# Nanobody substitutions against the HPr-like protein Crh

The target is the HPr-like protein Crh from Oscillospiraceae.

Target sequence: MIRVKITDRNGLHARPAGLVTSIAQAYPGEVFLEKGHERCNAKNIFAVMALEAEYGDFVNVIACGKNSEKIEKEIEKAIQGFDEASSGERSF

Starting nanobody, numbered sequentially along the chain: QVQLQESGGGLVQAGGSLRLSCAASEHISGDYNLGWFRQAPGKEREFVAAIILAVGFTYYADSVKGRFTISRDNAKRTQYLQMSSLKPEDTAVYYCAAKSIFGAITTAEQYQYWGQGTQVTVSS

Structure prediction before any mutation:
């Protein structure tokens, strides 16, 4: 489990929610996001968005199974808007 | 319209290595994910590997895990599939593909842009 601060000014909106969900869906174990007493299945984008996590909020990322720590770190990157391309777009 | 082009296929003996390249004709607006798929004659197209470009997350089919590595060169707009410890069962046409960040990365139907394919033949 890791505790992640929301640093995106728009909170956990559709883009970071989509990235979180894509990573979680590839992981064979269960993955949850938790804000306060509210927990959701991170494999469901609508459930992730329904947390309504905002800028400055904290969410717990909970992966269950093998390599859980690695997956939790990847989900943290998705939540915080970490992007290898500084412009936010990628070229192929 | 984005065009993708694979290269680097060929004939290799079992146990050998190849590196496939996927070049894009132009940048794609927004964040995209890249996938690699393969198709042997008479079989359905099968997922091989994917990368979530925004965060560098990679995922592999069980049949290639530990043998294949996906990577990229941002400066050249090129993605690579490094294949090692090749087996005759890896013989197929290999395709690179791109999709939006939404939807499953292992599902071919979620991919909007596809290359023409490059043949990989592994002899015993």
């Amino acid at each position: 489990m890791i505790r992640v601060k929301i640093t995106d000014r728009n909170g956990l909106h559709a883009r970071p929610a989509g990235l979180v969900t894509s990573i979680a869906q590839a992981y064979p174990g269960e993955v949850f996001l938790e804000k306060g007493h509210e927990r959701c299945n991170a494999k469901n984008i609508f459930a992730v968005m329904a947390l309504e996590a905002e800028y400055g909020d904290f969410v717990n990322v909970i992966a269950c199974g093998k390599n859980s720590e690695k997956i939790e770190k990847e989900i943290e990157k998705a939540i915080q808007g970490f992007d290898e391309a500084s412009s936010g777009e990628r070229s192929f | 319209q984005v065009q993708l082009q694979e290269s680097g296929g060929g004939l290799v003996q079992a146990g050998g290595s190849l590196r496939l390249s996927c070049a894009a004709s132009e940048h794609i607006s927004g964040d995209y994910n890249l996938g690699w798929f393969r198709q042997a004659p008479g079989k359905e197209r099968e997922f091989v590997a994917a990368i979530i470009l925004a965060v560098g997350f990679t995922y592999y089919a069980d049949s290639v895990k530990g043998r294949f590595t996906i990577s990229r060169d941002n400066a050249k707009r090129t993605q690579y599939l490094q294949m090692s410890s090749l087996k005759p069962e890896d013989t197929a046409v290999y395709y690179c593909a791109a999709k939006s960040i939404f939807g499953a990365i292992t599902t071919a139907e979620q991919y909007q842009y596809w290359g023409q394919g490059t043949q990989v033949t592994v002899s015993s």

Every structure here, and every gain, loss or tie in binding, is computed rather than measured.

## CDR contacts with the target's helices

Problem. In the starting nanobody, our reference, Asp31 of CDR1 forms a salt bridge with target Arg15. Ile101 of CDR3 packs against target Arg15 and Leu19, and its backbone hydrogen-bonds to Ser22. Which direction does predicted binding move with D31M + I101T?

Solution. Sharply downward. The pose shifts, Met31 meets target Arg90 and Phe92 instead, and Thr101 finds no steady partner. Losing both grips on Arg15 probably matters, though the two substitutions cannot be judged separately.

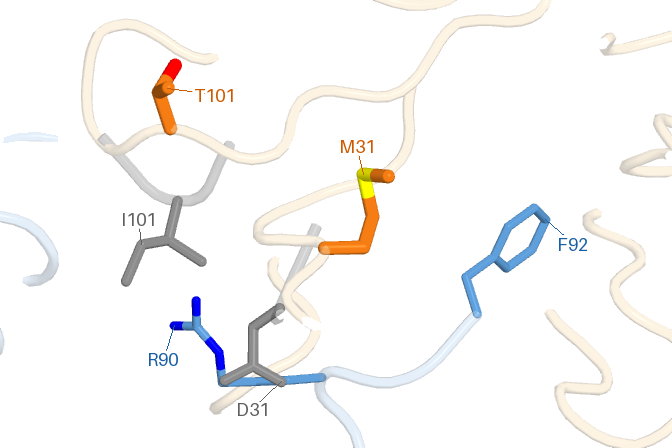
D31M + I101T near target Arg90 and Phe92, with the old binder laid onto the new pose, old side chains gray, new ones orange and target residues blue. Here and below, any dashes link polar atoms that lie close in one sampled model; a bond that most other predictions lack is treated as absent in the text.

Problem. Phe57 of CDR2 rests on target Ile23, Ala26, Ile71 and Glu74, while Phe102 of CDR3 covers target Ala14, Gly18 and Ile45. Is F57L + F102L a predicted upgrade over the reference?

Solution. No, it is a large downgrade, with no reliable pose. Leucine is hydrophobic but lacks a broad, flat ring, so either patch may be underfilled.

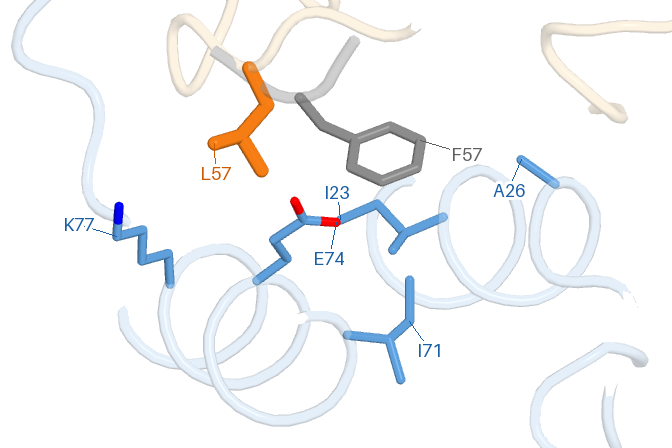
F57L with target Ile23, Ala26, Ile71, Glu74 and Lys77.

Problem. Leu53 of CDR2 grazes target Glu84, and Gly103 of CDR3 brushes target Ser22 and Gln25. Does L53M + G103L improve the modelled fit?

Solution. No, predicted binding worsens greatly, and the mutant's placement becomes uncertain. Such light contacts explain little, although leucine might crowd the space that glycine leaves free.

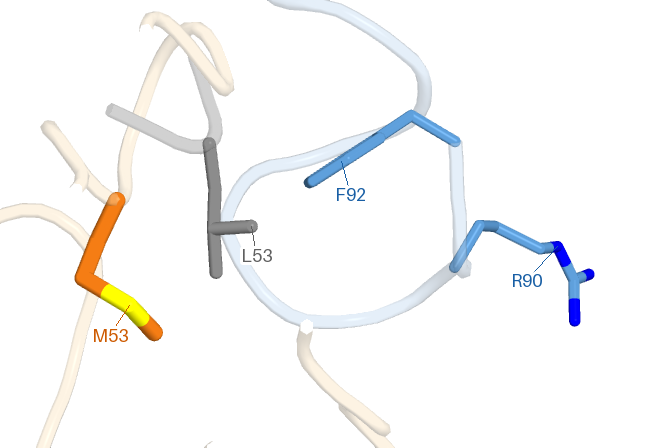
L53M with target Arg90 and Phe92.

Problem. Which direction does predicted binding move with F57M alone, which replaces the ring lying on target Ile23, Ala26, Ile71 and Glu74?

Solution. Far downward, leaving no dependable pose. A flexible methionine apparently cannot span these residues as the rigid ring does, even though it is also nonpolar.

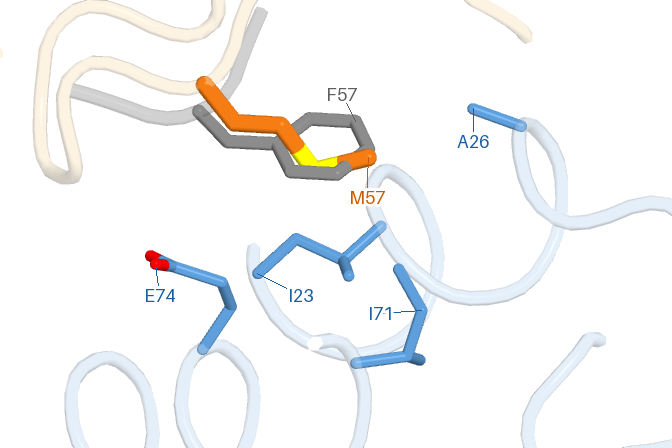
F57M with target Ile23, Ala26, Ile71 and Glu74.

Problem. Binder Ile101 touches target Arg15 and Leu19 with its side chain and Ser22 with its backbone. Is I101P a predicted upgrade?

Solution. No, it is a severe downgrade, and no convincing complex emerges. Proline has less reach, lacks a backbone NH and restricts the loop, any of which could disturb these contacts.

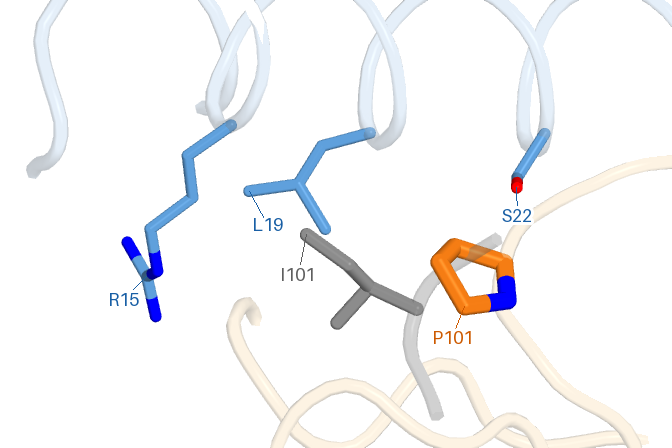
I101P with target Arg15, Leu19 and Ser22.

## The edges of the interface

Problem. Binder Leu53 makes only glancing contact with target Glu84. Does L53G improve modelled complementarity?

Solution. No, predicted binding is much worse. Gly53 skims target Leu19 and the pose shifts. Some contacts form, including a hydrogen bond from binder Asn33 to target Ser22, but binder Ala54, Val55 and Phe57 lose target Leu19, Lys77 and Ala26, respectively. Leucine may support the shape of CDR2, which glycine would loosen.

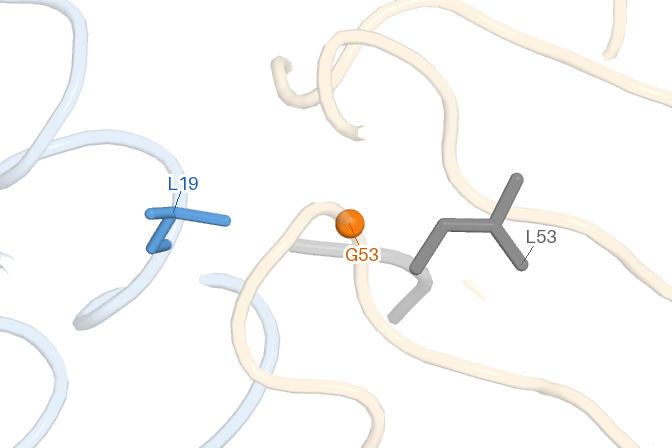
L53G near target Leu19, with the old binder laid onto the new pose.

Problem. Tyr32 of CDR1 has no steady target contact, and binder Gly103 lightly touches target Ser22 and Gln25. Which direction does predicted binding move with Y32A + G103A?

Solution. Steeply downward, with no trustworthy pose. The contacts do not explain this. Tyrosine might brace the loops, or CDR3 might need a backbone shape that glycine allows.

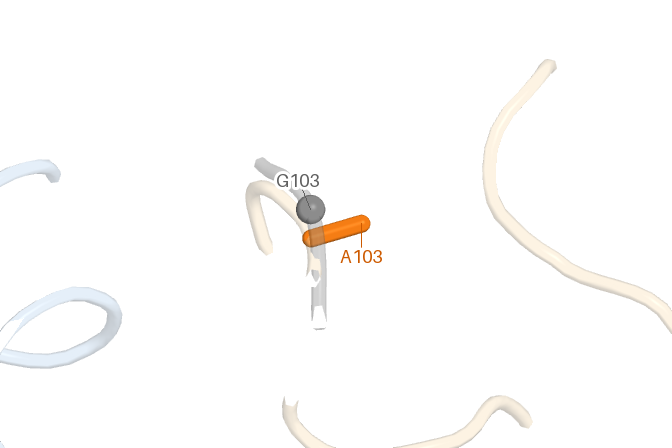
G103A, with no target residue close enough to be drawn.

Problem. Is L53I, at the binder position that grazes target Glu84, a predicted upgrade?

Solution. No, it is a sideways move, and the reference stays. Ile53 brushes target Glu84 and Ala85, while binder Phe57 loses target Ala26. Isoleucine succeeds in replacing leucine where glycine does not, suggesting that hydrophobic bulk matters here more than direct contact.

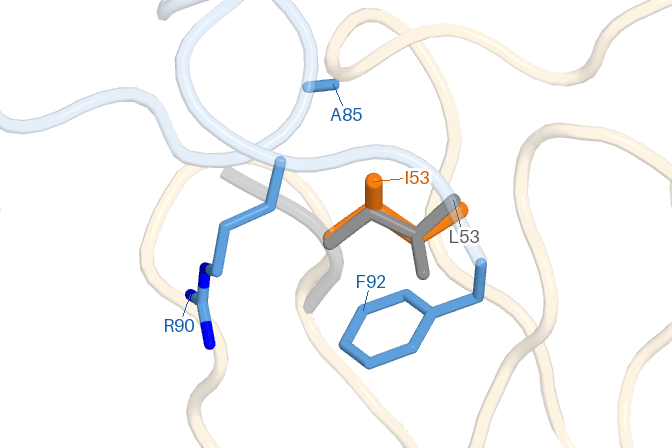
L53I with target Ala85, Arg90 and Phe92.

Problem. Neither Gly30 nor Leu34 of CDR1 steadily touches the target. Does G30E + L34F improve the modelled fit?

Solution. No, predicted binding worsens. Glu30 forms a salt bridge with target Arg90 but also approaches the like-charged Asp83, and Phe34 makes no steady contact. The pose shifts, separating binder Phe57 from target Ala26 and binder Phe102 from target Ala14. Repulsion or altered loop packing may outweigh the new bridge.

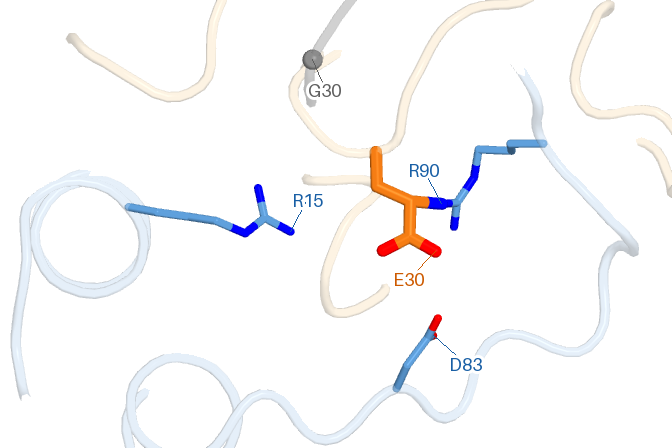
G30E with target Arg15, Asp83 and Arg90, the old binder laid onto the new pose.

## CDR2 and CDR3 along the helical face

Problem. Ala54 of CDR2 packs against target Leu19. Which direction does predicted binding move with A54Q?

Solution. Upward, and this mutant becomes the reference. Gln54 keeps Leu19, adds packing against target Asp83, and hydrogen-bonds to target Arg15 and the backbone of Phe82. Its own backbone pairs with that of target Glu84. Glutamine's length and its amide, both donor and acceptor, probably let it reach polar partners unavailable to alanine.

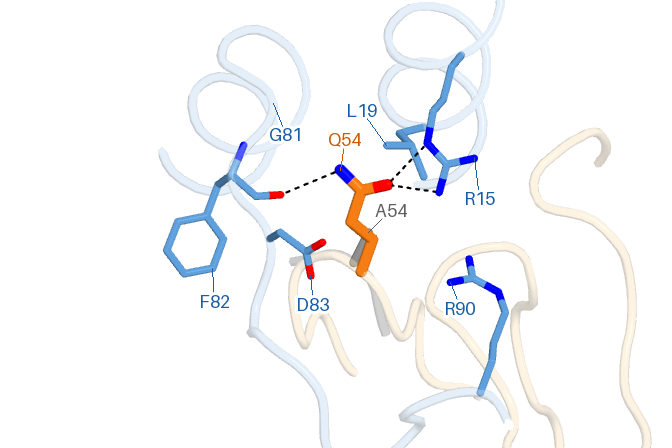
A54Q with target Arg15, Leu19, Gly81, Phe82, Asp83 and Arg90.

Problem. Ile52 of CDR2 sits against target Ser22 and, in the starting design, Ile23. Is I52F a predicted upgrade over the new reference?

Solution. No, it is a major downgrade, without a credible pose. The ring is probably too bulky for a spot so close to the helix.

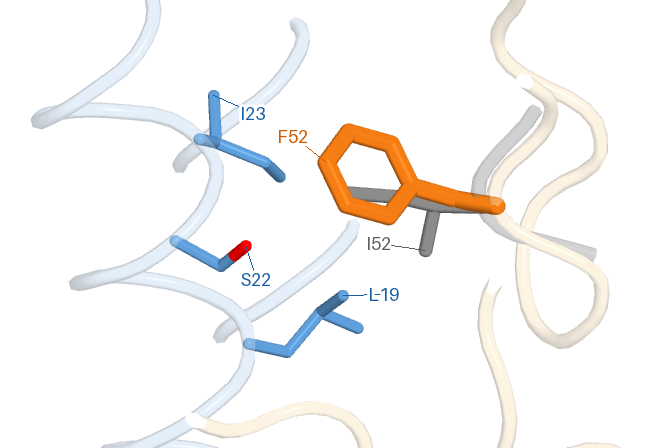
I52F with target Leu19, Ser22 and Ile23.

Problem. Binder Phe102 covers target Ala14, Gly18 and Ile45. Does F102S improve modelled complementarity?

Solution. No, predicted binding falls greatly and the pose is unresolved. Alanine and glycine leave a shallow, nonpolar surface on the target that a ring can cover and a small, polar serine presumably cannot.

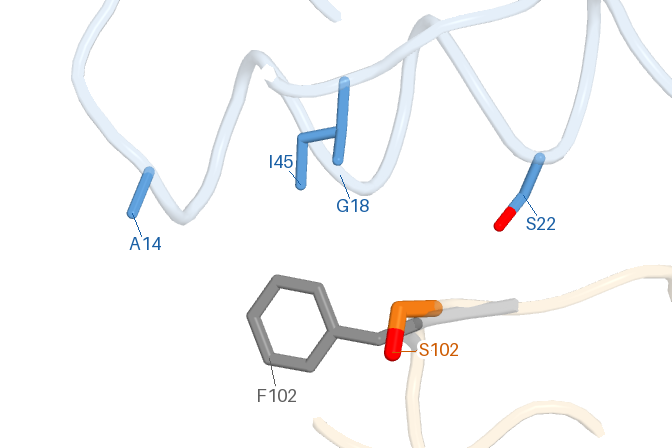
F102S with target Ala14, Gly18, Ser22 and Ile45.

Problem. Tyr59 of CDR2 packs against target Ala26 and hydrogen-bonds to its backbone. Ala104 of CDR3 makes a backbone hydrogen bond to target Gln25. Which direction does predicted binding move with Y59V + A104S?

Solution. Upward, so both substitutions join A54Q in the reference. Val59 keeps the packing but gives up the hydrogen bond, while Ser104 retains the backbone bond to Gln25. These contacts do not account for the gain, and neither substitution can claim it alone.

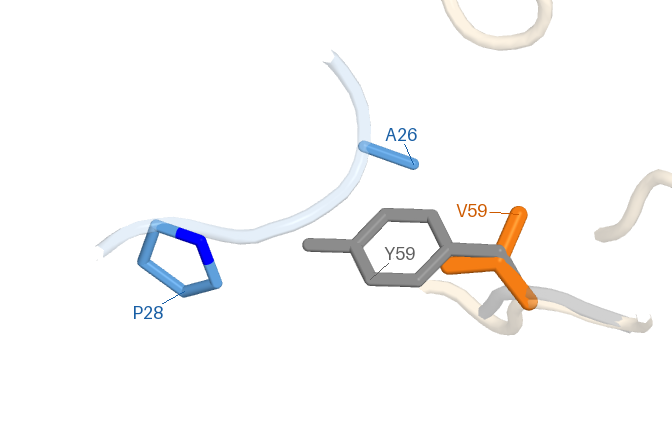
Y59V with target Ala26 and Pro28.

## Around target Arg15, Ser22 and Ile23

Problem. Binder Ile101 still lies on target Arg15 and Leu19, with its backbone bonded to Ser22. Is I101Q a predicted upgrade?

Solution. No, it is a large downgrade. Gln101 only skims those residues. Contacts appear with target Gly88 and Phe92, but binder Gly30 and Gln54 lose hydrogen bonds to target Arg15 and Phe82, respectively, and binder Val55 leaves target Lys77. Together with the threonine and proline mutants, this suggests a need for isoleucine's nonpolar bulk and shape.

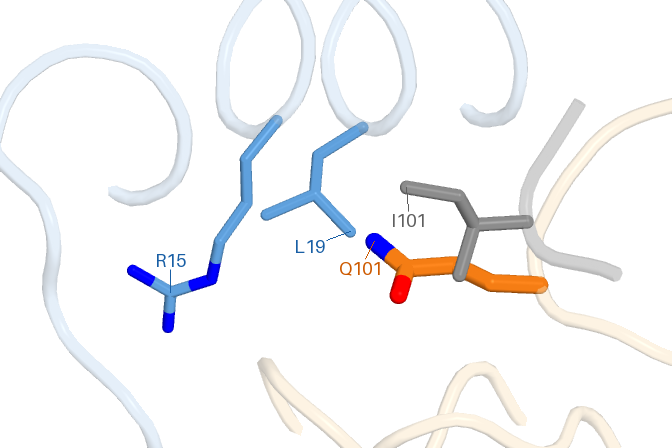
I101Q with target Arg15 and Leu19.

Problem. Binder Asp31 pairs its negative charge with target Arg15. Does D31F improve the modelled fit?

Solution. No, predicted binding is far worse. Phe31 packs against Arg15, but the salt bridge is gone. A ring can lie against arginine, yet here it seems a poor replacement for an opposite charge, consistent with the earlier mutant carrying Met31.

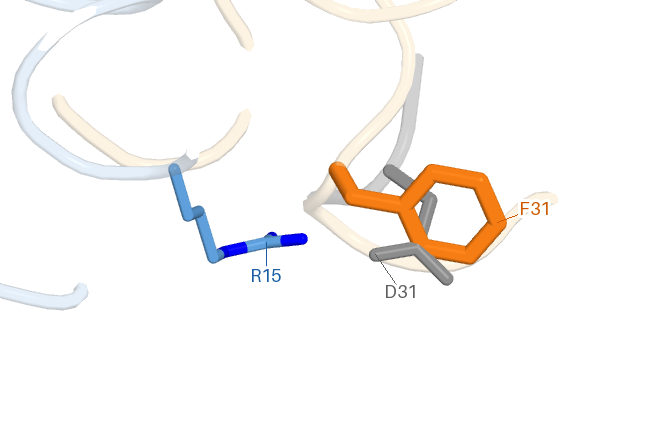
D31F with target Arg15.

Problem. Which direction does predicted binding move with F57P, at the binder ring facing target Ile23, Ala26, Ile71 and Glu74?

Solution. Sharply downward, with no settled pose. Proline's small ring probably covers too little of the patch, and it may also bend CDR2.

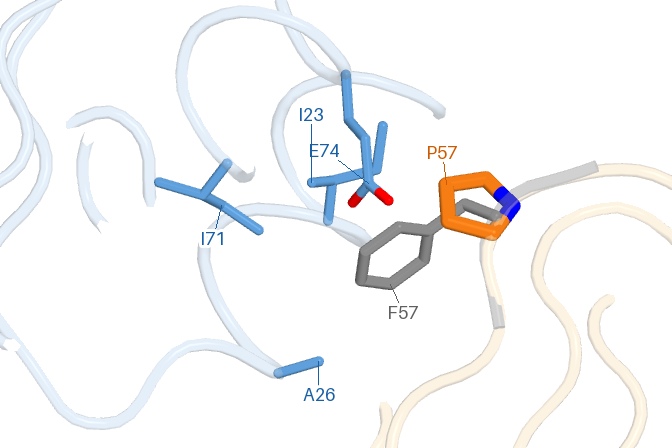
F57P with target Ile23, Ala26, Ile71 and Glu74.

Problem. Binder Ile52 now packs against target Ser22, and Phe57 keeps its patch around target Ile23 and Ile71. Is I52T + F57V a predicted upgrade?

Solution. No, it is a steep downgrade, and the mutant cannot be placed reliably. Both side chains shrink, probably leaving gaps. Since other replacements of Phe57 do this much harm alone, Thr52's share is unknown.

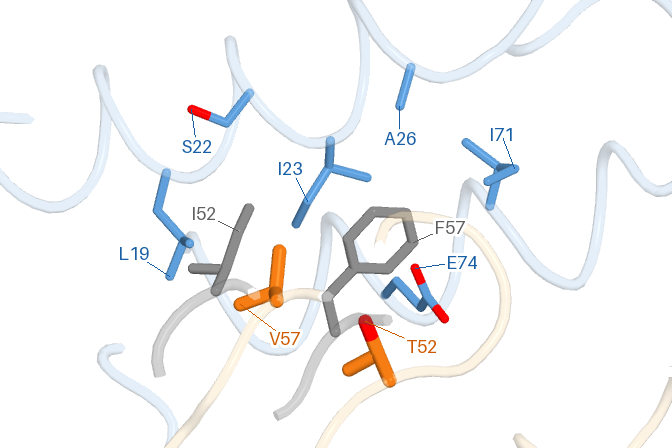
I52T + F57V with target Leu19, Ser22, Ile23, Ala26, Ile71 and Glu74.

Problem. Val55 of CDR2 now packs against target Lys77 and Phe82, and its backbone hydrogen-bonds to Lys77. Does V55L improve modelled complementarity?

Solution. Yes, predicted binding improves, and V55L enters the reference. Leu55 drops that hydrogen bond but touches target Ile23 and Ala78 as well as Lys77 and Phe82. Binder framework residue Arg72 gains a salt bridge with target Glu84, while binder Phe57 loses target Ala26. The longer side chain likely fills the hydrophobic space between the helices more completely.

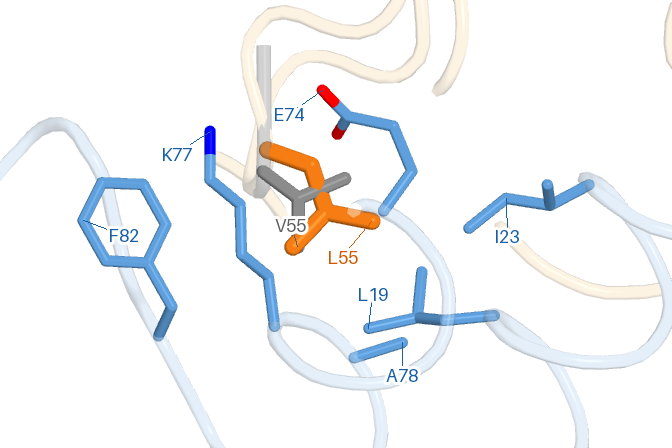
V55L with target Leu19, Ile23, Glu74, Lys77, Ala78 and Phe82.

Problem. Binder Gly103 now makes a backbone hydrogen bond to target Ser22. Which direction does predicted binding move with G103Y?

Solution. Far downward. Tyr103 keeps the bond, so the contacts give no explanation. The mutants carrying leucine or alanine here also fare badly, albeit with second substitutions, suggesting that the loop needs glycine's small size or backbone freedom.

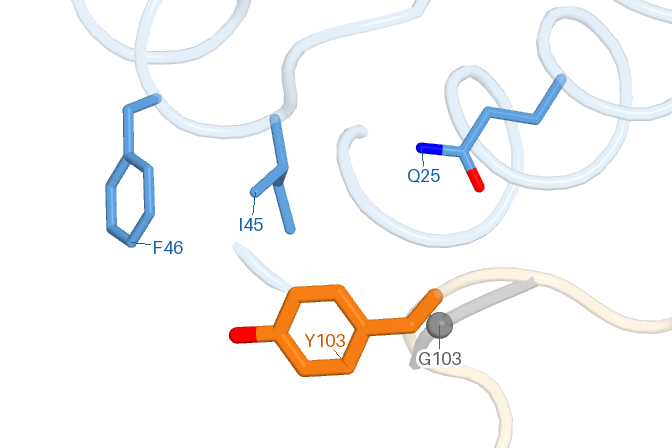
G103Y with target Gln25, Ile45 and Phe46.

## The whole interface

The best design carries A54Q + V55L + Y59V + A104S. It is predicted to bind far better than the starting nanobody, and its interface is modelled with confidence.

Final sequence: QVQLQESGGGLVQAGGSLRLSCAASEHISGDYNLGWFRQAPGKEREFVAAIILQLGFTVYADSVKGRFTISRDNAKRTQYLQMSSLKPEDTAVYYCAAKSIFGSITTAEQYQYWGQGTQVTVSS

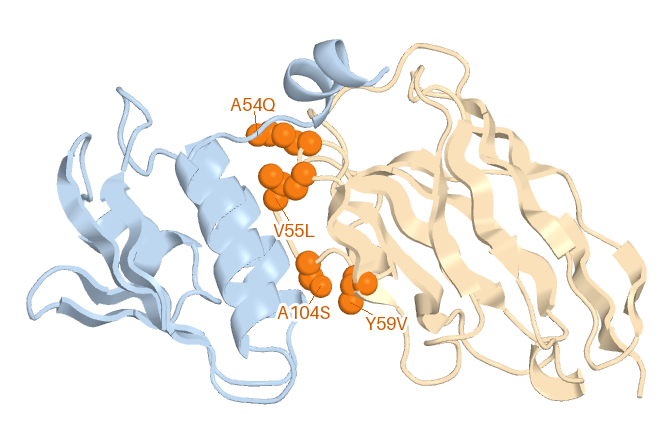
The final complex, with the target pale blue, the binder pale orange and the side chains that differ from the start as orange spheres.

The predictions favor a binder that covers the target's helices with well-fitted hydrophobic side chains. They prefer Phe57 over target Ile23, Ile71 and Glu74, Phe102 over target Ala14, Gly18 and Ile45, and Ile101 against target Arg15 and Leu19. Compact Ile52 suits the space beside target Ser22, and Leu55 reaches further than valine among target Ile23, Lys77, Ala78 and Phe82.

For polar contacts, they favor the negative Asp31 opposite target Arg15, and Gln54 linking that arginine to the target's Phe82 to Glu84 stretch. Val59 and Ser104 are supported only as a pair. Position 53 accepts leucine or isoleucine, and position 103 is best left as glycine.

The predictions argue against shrinking either phenylalanine, putting a ring at position 52, removing the charge at 31, and using a polar residue or proline at 101. They also discourage glycine at 53 and a bulky side chain at 103, although both positions make little direct contact with the target.